Student: The target is the cell division protein DivIVA from Bacillales: MENKIFTLSEANELLPQLKADLTRLQNLTKQFEKQYMDYQKEKTDFEQAFVAEQGSMDPFFEQESQLEFMKMEADLLIENFARKGVQLKMINPGLIDFPAVLDGEDILICWKEGEERVSHYHGWNDGFAGRKEFPQ

The starting binder is: MSREAYRAFREFFRFLKQIFLEARRRLREADDDDYDDYYEYVLELARSALELFRSFVAFLRARFRRERQ

All structures and binding effects here are predicted, and none is measured.

Step one edits the binder's second helix: Tyr39 to Leu, Val42 to Thr and Leu50 to Ala. On the target, Tyr39 hydrogen-bonds to Asp21 and touches Leu76 and Asn80, Val42 touches Leu76, and Leu50 meets Gln66 and Phe69. Is the variant predicted to be a poorer binder?

Tutor: No, a better one, and it becomes the reference. Leu39 keeps target Asn80, Thr42 keeps Leu76, and Ala50 touches Phe69 while its backbone hydrogen-bonds to Gln66. Binder Ala49 now reaches Phe69 too. Less bulk may let the helix settle closer, though no single edit can be credited.

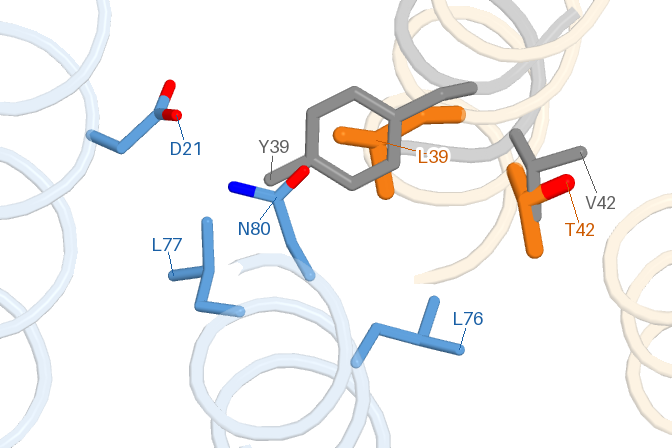
Tyr39 to Leu and Val42 to Thr near target Asp21, Leu76, Leu77 and Asn80, with old side chains gray, new ones orange and target residues blue. These views use one predicted model apiece and draw its polar contacts as dashes; the text follows the consensus of the predictions, so the two can differ.

Student: Next come Tyr35 to Leu and Ala49 to Leu. Tyr35 hydrogen-bonds to target Asn80 and lies against Arg83, while Ala49 touches Phe69. What is the predicted effect on affinity?

Tutor: Strongly negative, with no reliable bound arrangement. Losing the ring or crowding Phe69 could each be responsible.

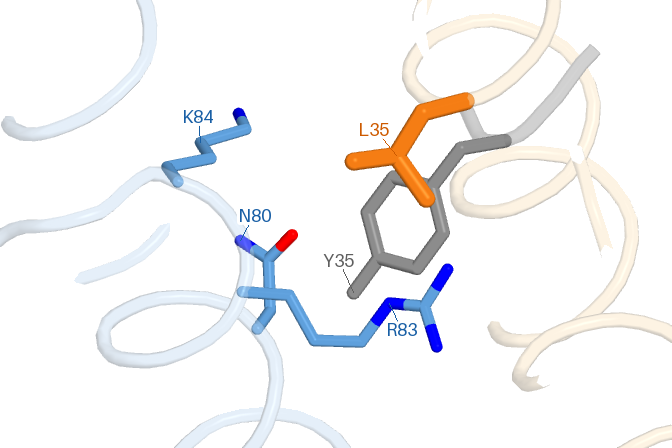
Tyr35 to Leu near target Asn80, Arg83 and Lys84.

Student: Does Phe20 to Tyr compromise predicted binding? Phe20, in the first helix, rests on target Met72 and Leu76.

Tutor: Yes, severely. Tyr20 hydrogen-bonds to the Met72 backbone but loses Leu76. This greasy patch probably accommodates a hydroxyl poorly, even with a bonding partner.

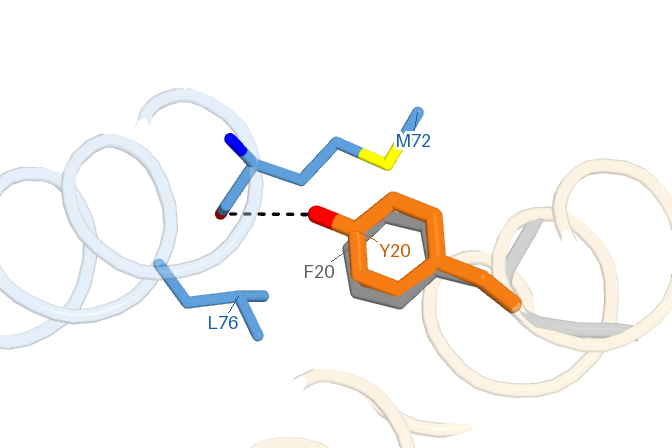
Phe20 to Tyr near target Met72 and Leu76.

Student: Take Phe13 to Tyr with Arg47 to Ile. Phe13 contacts target Phe61, Ser65, Glu68 and Phe69. Arg47 forms a salt bridge with Glu73 but sits near the target's like-charged Arg24. Is modelled binding tighter or looser?

Tutor: Looser. Tyr13 keeps its neighbors and adds a hydrogen bond to Glu68, while Ile47 touches Glu73 without pairing with its charge. The lost bridge or a partly buried hydroxyl may be the cost.

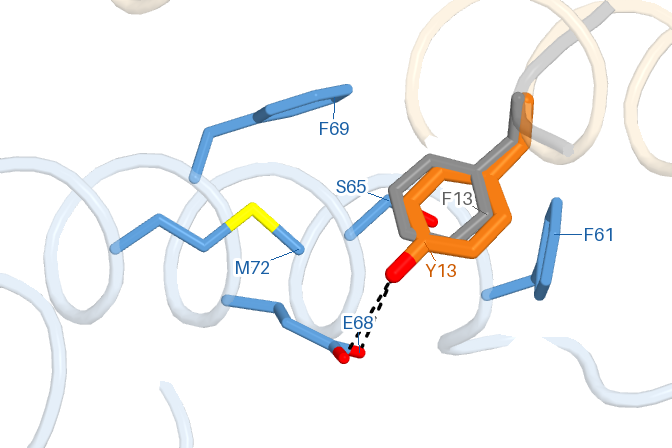
Phe13 to Tyr near target Phe61, Ser65, Glu68, Phe69 and Met72.

Student: Leu27 only grazes target Leu76 and Arg83. Does Leu27 to Tyr make the predicted association less stable?

Tutor: Yes, less stable. Tyr27 reaches Leu76, Glu79, Asn80 and Arg83, but binder Phe20 loses Leu76, Asp32 its bridge to Arg83, and Tyr35 its hydrogen bond to Asn80. The ring seems to displace useful contacts.

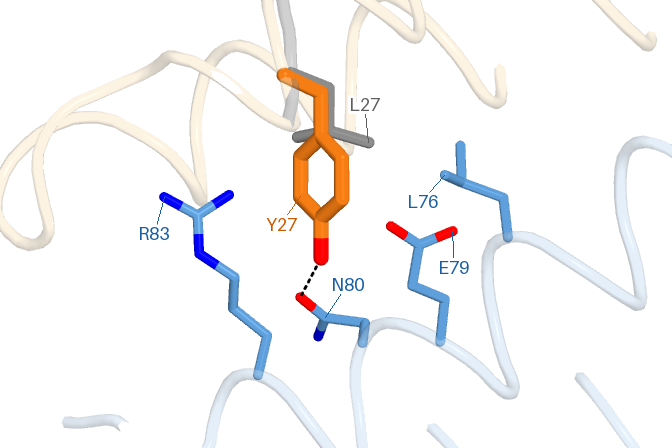
Leu27 to Tyr near target Leu76, Glu79, Asn80 and Arg83.

Student: Now Arg10 to Tyr, Asp32 to Phe and Arg54 to His. Respectively, the originals touch target Phe61, pair with Arg83 and hydrogen-bond to Gln66. Should we expect a poorer binder?

Tutor: Yes, far poorer, and no convincing complex emerges. Removing polar links at both ends of the interface may explain it, but the edits cannot be separated.

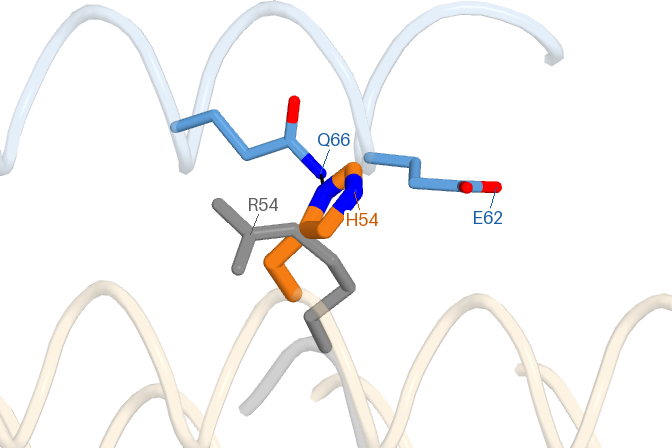
Arg54 to His near target Glu62 and Gln66.

Student: What about Phe9 to Gln, Phe20 to Tyr and Arg28 to Asp? Phe9 touches target Phe61, Phe20 covers Met72 and Leu76, and Arg28 pairs with Glu79. Is the computed effect on affinity positive, negative or null?

Tutor: Negative. Gln9 still touches Phe61, Tyr20 again loses Leu76, and Asp28 has no lasting partner, leaving Glu79 to binder Arg24. Tyr20 is a plausible culprit, given its showing alone.

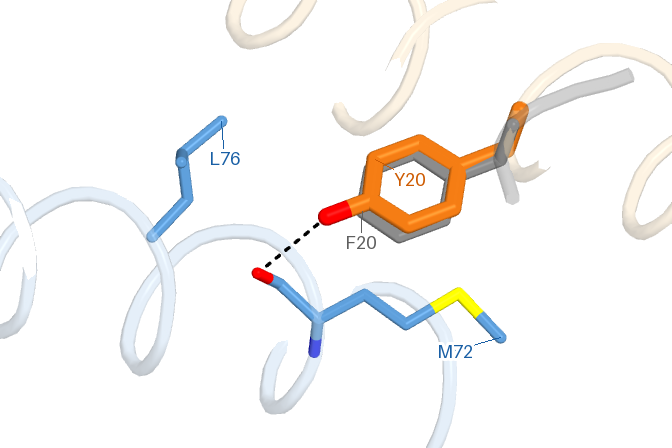
Phe20 to Tyr beside target Met72 and Leu76.

Student: Consider Ala46 to Val and Glu51 to Arg. Ala46 just brushes target Phe69 and Glu73, and Glu51 has no regular contact. Is binding predicted to be compromised?

Tutor: No, it improves, and both edits enter the reference. Val46 nestles against Phe69, Met72 and Glu73, plausibly filling a gap. Arg51 has no regular contact either, though its charge might suit this acidic target.

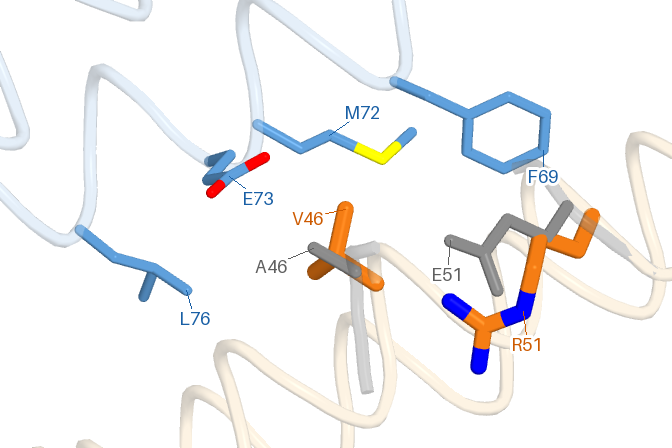
Ala46 to Val and Glu51 to Arg, with target Phe69, Met72, Glu73 and Leu76.

Student: The following step is Asp32 to Glu with Phe53 to Lys. Asp32 pairs with target Arg83, and Phe53 spans Phe61, Glu62, Ser65 and Phe69. Tighter or looser in the prediction?

Tutor: Looser. Glu32 scarcely reaches Arg83. Lys53 hydrogen-bonds to Ser65 and Gln66 but loses Phe61, as do binder Arg10 and Phe13. The new bonds probably cannot repay the lost aromatic packing and salt bridge.

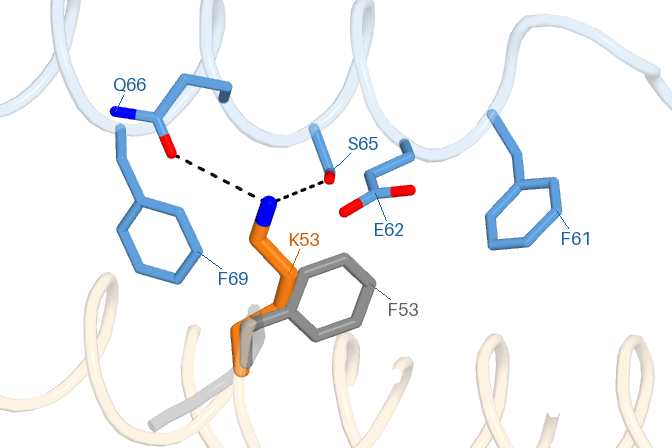
Phe53 to Lys near target Phe61, Glu62, Ser65, Gln66 and Phe69.

Student: Tyr35 lies against target Asn80 and Arg83. Does Tyr35 to Glu destabilize the modelled association?

Tutor: Yes, greatly, leaving no dependable binding geometry. Glutamate might seem a natural partner for Arg83, but both replacements tried here remove the ring, suggesting that its broad face matters.

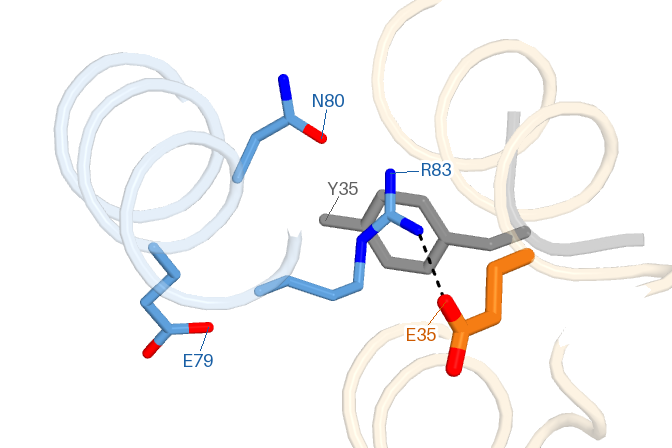
Tyr35 to Glu near target Glu79, Asn80 and Arg83.

Student: Leu39 sits against target Leu76 and Asn80. Does Leu39 to Phe give a poorer predicted binder?

Tutor: No, an equivalent one, so the reference stays. Phe39 adds Leu77, while binder Asp36 loses its bridge to target Lys84. The gain and loss may cancel.

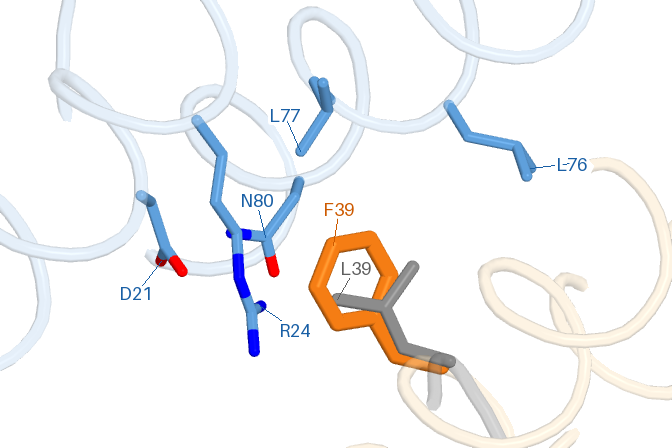
Leu39 to Phe near target Asp21, Arg24, Leu76, Leu77 and Asn80.

Student: Then Tyr6 to Arg, Val46 to Met and Arg54 to Gln. Tyr6 covers target Met57, Asp58 and Phe61, Val46 meets Phe69, Met72 and Glu73, and Arg54 hydrogen-bonds to Gln66. Which way does computed affinity move?

Tutor: Sharply down. Arg6 only skims Asp58, Met46 trades Phe69 for Leu76, and Gln54 loses the hydrogen bond. Binder Phe20 and Ala49 also lose contacts, so the long methionine may be prying the surfaces apart, though any of the edits could contribute.

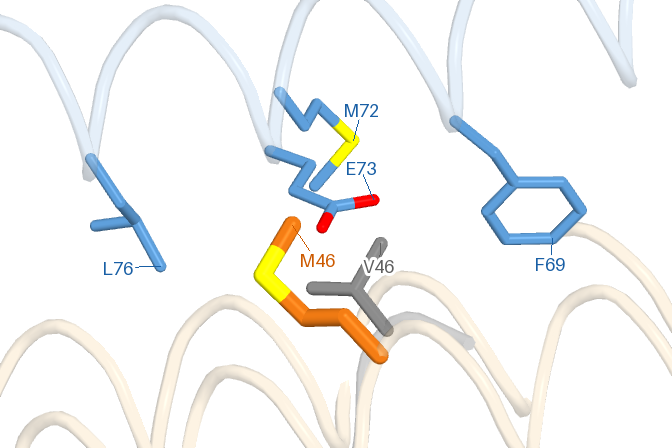
Val46 to Met near target Phe69, Met72, Glu73 and Leu76.

Student: Does Phe9 to Gln, on its own, compromise predicted binding? Phe9 touches target Phe61.

Tutor: No, it is an improvement, and it joins the reference. Gln9 still touches Phe61, so the contacts do not explain the gain. The earlier loss involving this edit probably came from its companions.

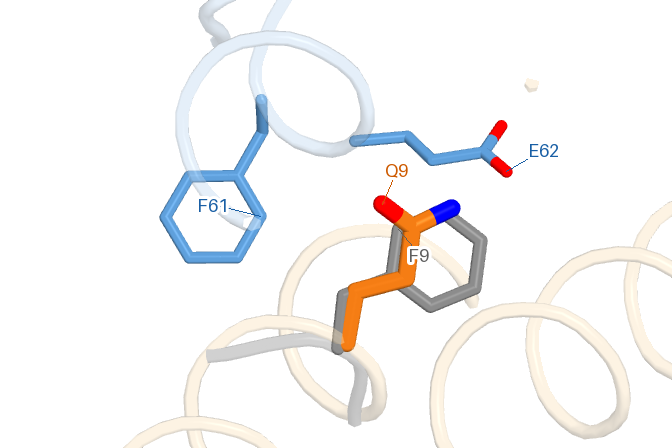
Phe9 to Gln near target Phe61 and Glu62.

Student: Next are Ala30 to Leu, Leu39 to Val and Val46 to Leu. Ala30, in the loop, hydrogen-bonds through its backbone to target Arg83. Leu39 touches Asn80, and Val46 touches Phe69 and Met72. Is tighter or looser binding expected?

Tutor: Looser. Leu30 keeps the backbone bond, but Val39 hardly reaches Asn80. Leu46 adds Glu73, while binder Ala49 loses Phe69, as it did with Met46. Position 39 may now be too small, or 46 too large.

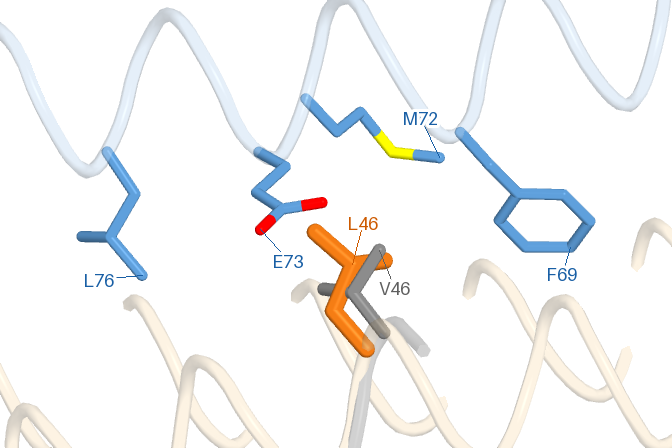
Val46 to Leu near target Phe69, Met72, Glu73 and Leu76.

Student: What of Tyr6 to Asp with Lys17 to Gln? Tyr6 covers target Met57, Asp58 and Phe61 and bonds to the Asp58 backbone. Lys17 pairs with Glu68 and touches Met72. Is the predicted association less stable?

Tutor: No, about the same, and neither edit is kept. Asp6 retains Met57 and the backbone bond, and Gln17 retains Met72. The lost ring and salt bridge appear dispensable, at least together.

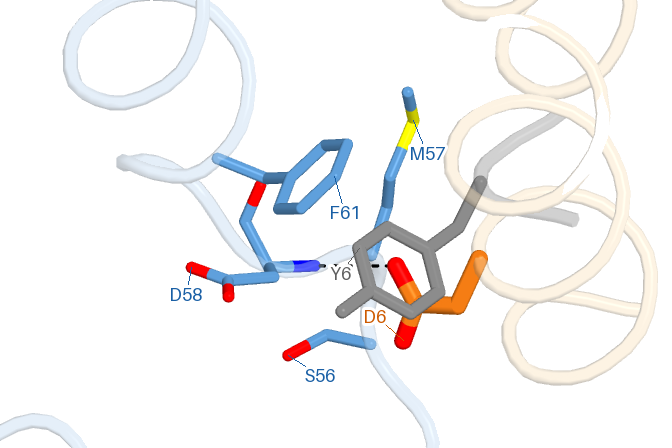
Tyr6 to Asp near target Ser56, Met57, Asp58 and Phe61.

Student: Take Phe13 to Leu and Arg28 to Leu. Phe13 contacts target Phe61, Ser65, Glu68 and Phe69, and Arg28 pairs with Glu79. Is this a poorer binder in the prediction?

Tutor: No, a comparable one, so the reference stands. Leu13 keeps all but Glu68, suggesting that nonpolar bulk suffices. Leu28 gives up Glu79, but binder Arg24 takes over the bridge and may compensate.

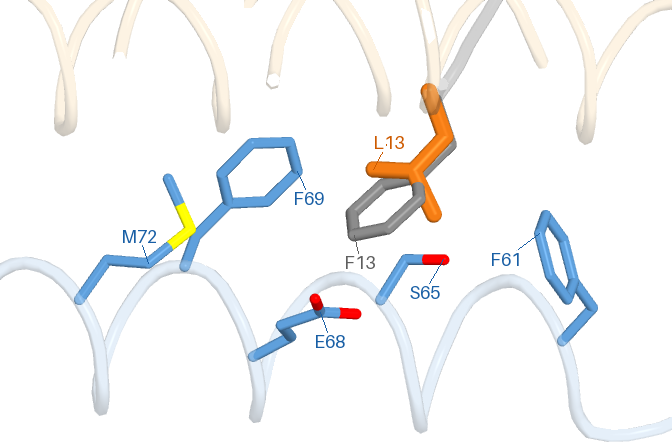
Phe13 to Leu near target Phe61, Ser65, Glu68, Phe69 and Met72.

Student: Now Arg10 to Leu, Leu43 to Ile and Phe53 to Tyr. Arg10 touches target Phe61, Leu43 meets Glu73, Leu76 and Leu77, and Phe53 spans Phe61, Glu62, Ser65 and Phe69. What is the expected effect on affinity?

Tutor: Essentially null, and the reference is unchanged. Leu10 keeps Phe61, Ile43 loses Leu76, and Tyr53 exchanges Phe61 for a hydrogen bond to Ser65. Similar shapes probably preserve enough packing.

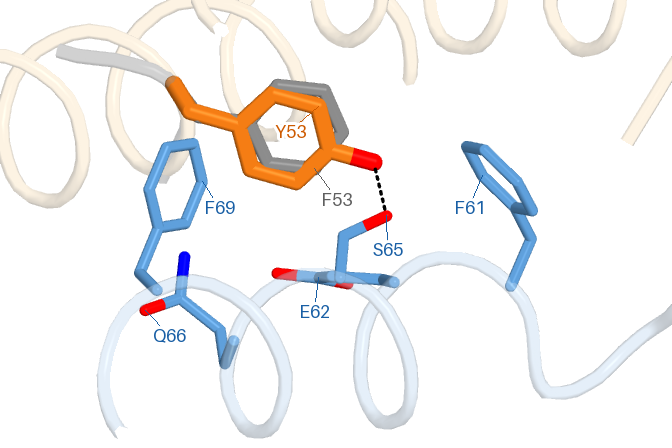
Phe53 to Tyr near target Phe61, Glu62, Ser65, Gln66 and Phe69.

Student: Which design comes out best overall?

Tutor: The one carrying Phe9 to Gln, Tyr39 to Leu, Val42 to Thr, Ala46 to Val, Leu50 to Ala and Glu51 to Arg. It is predicted to bind far better than the start, with a confidently modelled interface.

Its sequence is: MSREAYRAQREFFRFLKQIFLEARRRLREADDDDYDDYLEYTLELVRSAARLFRSFVAFLRARFRRERQ

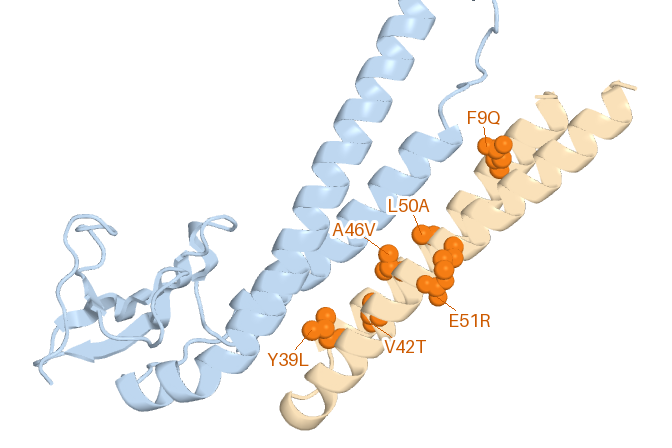
The final complex, with the target pale blue, the binder pale orange and side chains that differ from the start as orange spheres.

Student: So what does this target want from a binder?

Tutor: The predictions favor close, largely nonpolar packing along the target helix bearing Phe61, Phe69, Met72 and Leu76. On the binder, that means phenylalanine at 20, phenylalanine or leucine at 13, and an aromatic ring at 53. Compact residues suit the middle of the second helix: Thr42, Val46, Ala49 and Ala50, although these were edited only in combinations. Position 39 takes leucine or phenylalanine, and 9 does better with glutamine than phenylalanine.

They also favor keeping binder Tyr35 against target Asn80 and Arg83 and, less certainly, the links from binder Asp32 to Arg83, Arg47 to Glu73 and Arg54 to Gln66. Avoid a hydroxyl at 20, tyrosine at 27 and loss of the ring at 35, and be wary of lysine at 53 or anything longer than valine at 46. An added hydrogen bond is a poor bargain here when it disturbs the packing around it.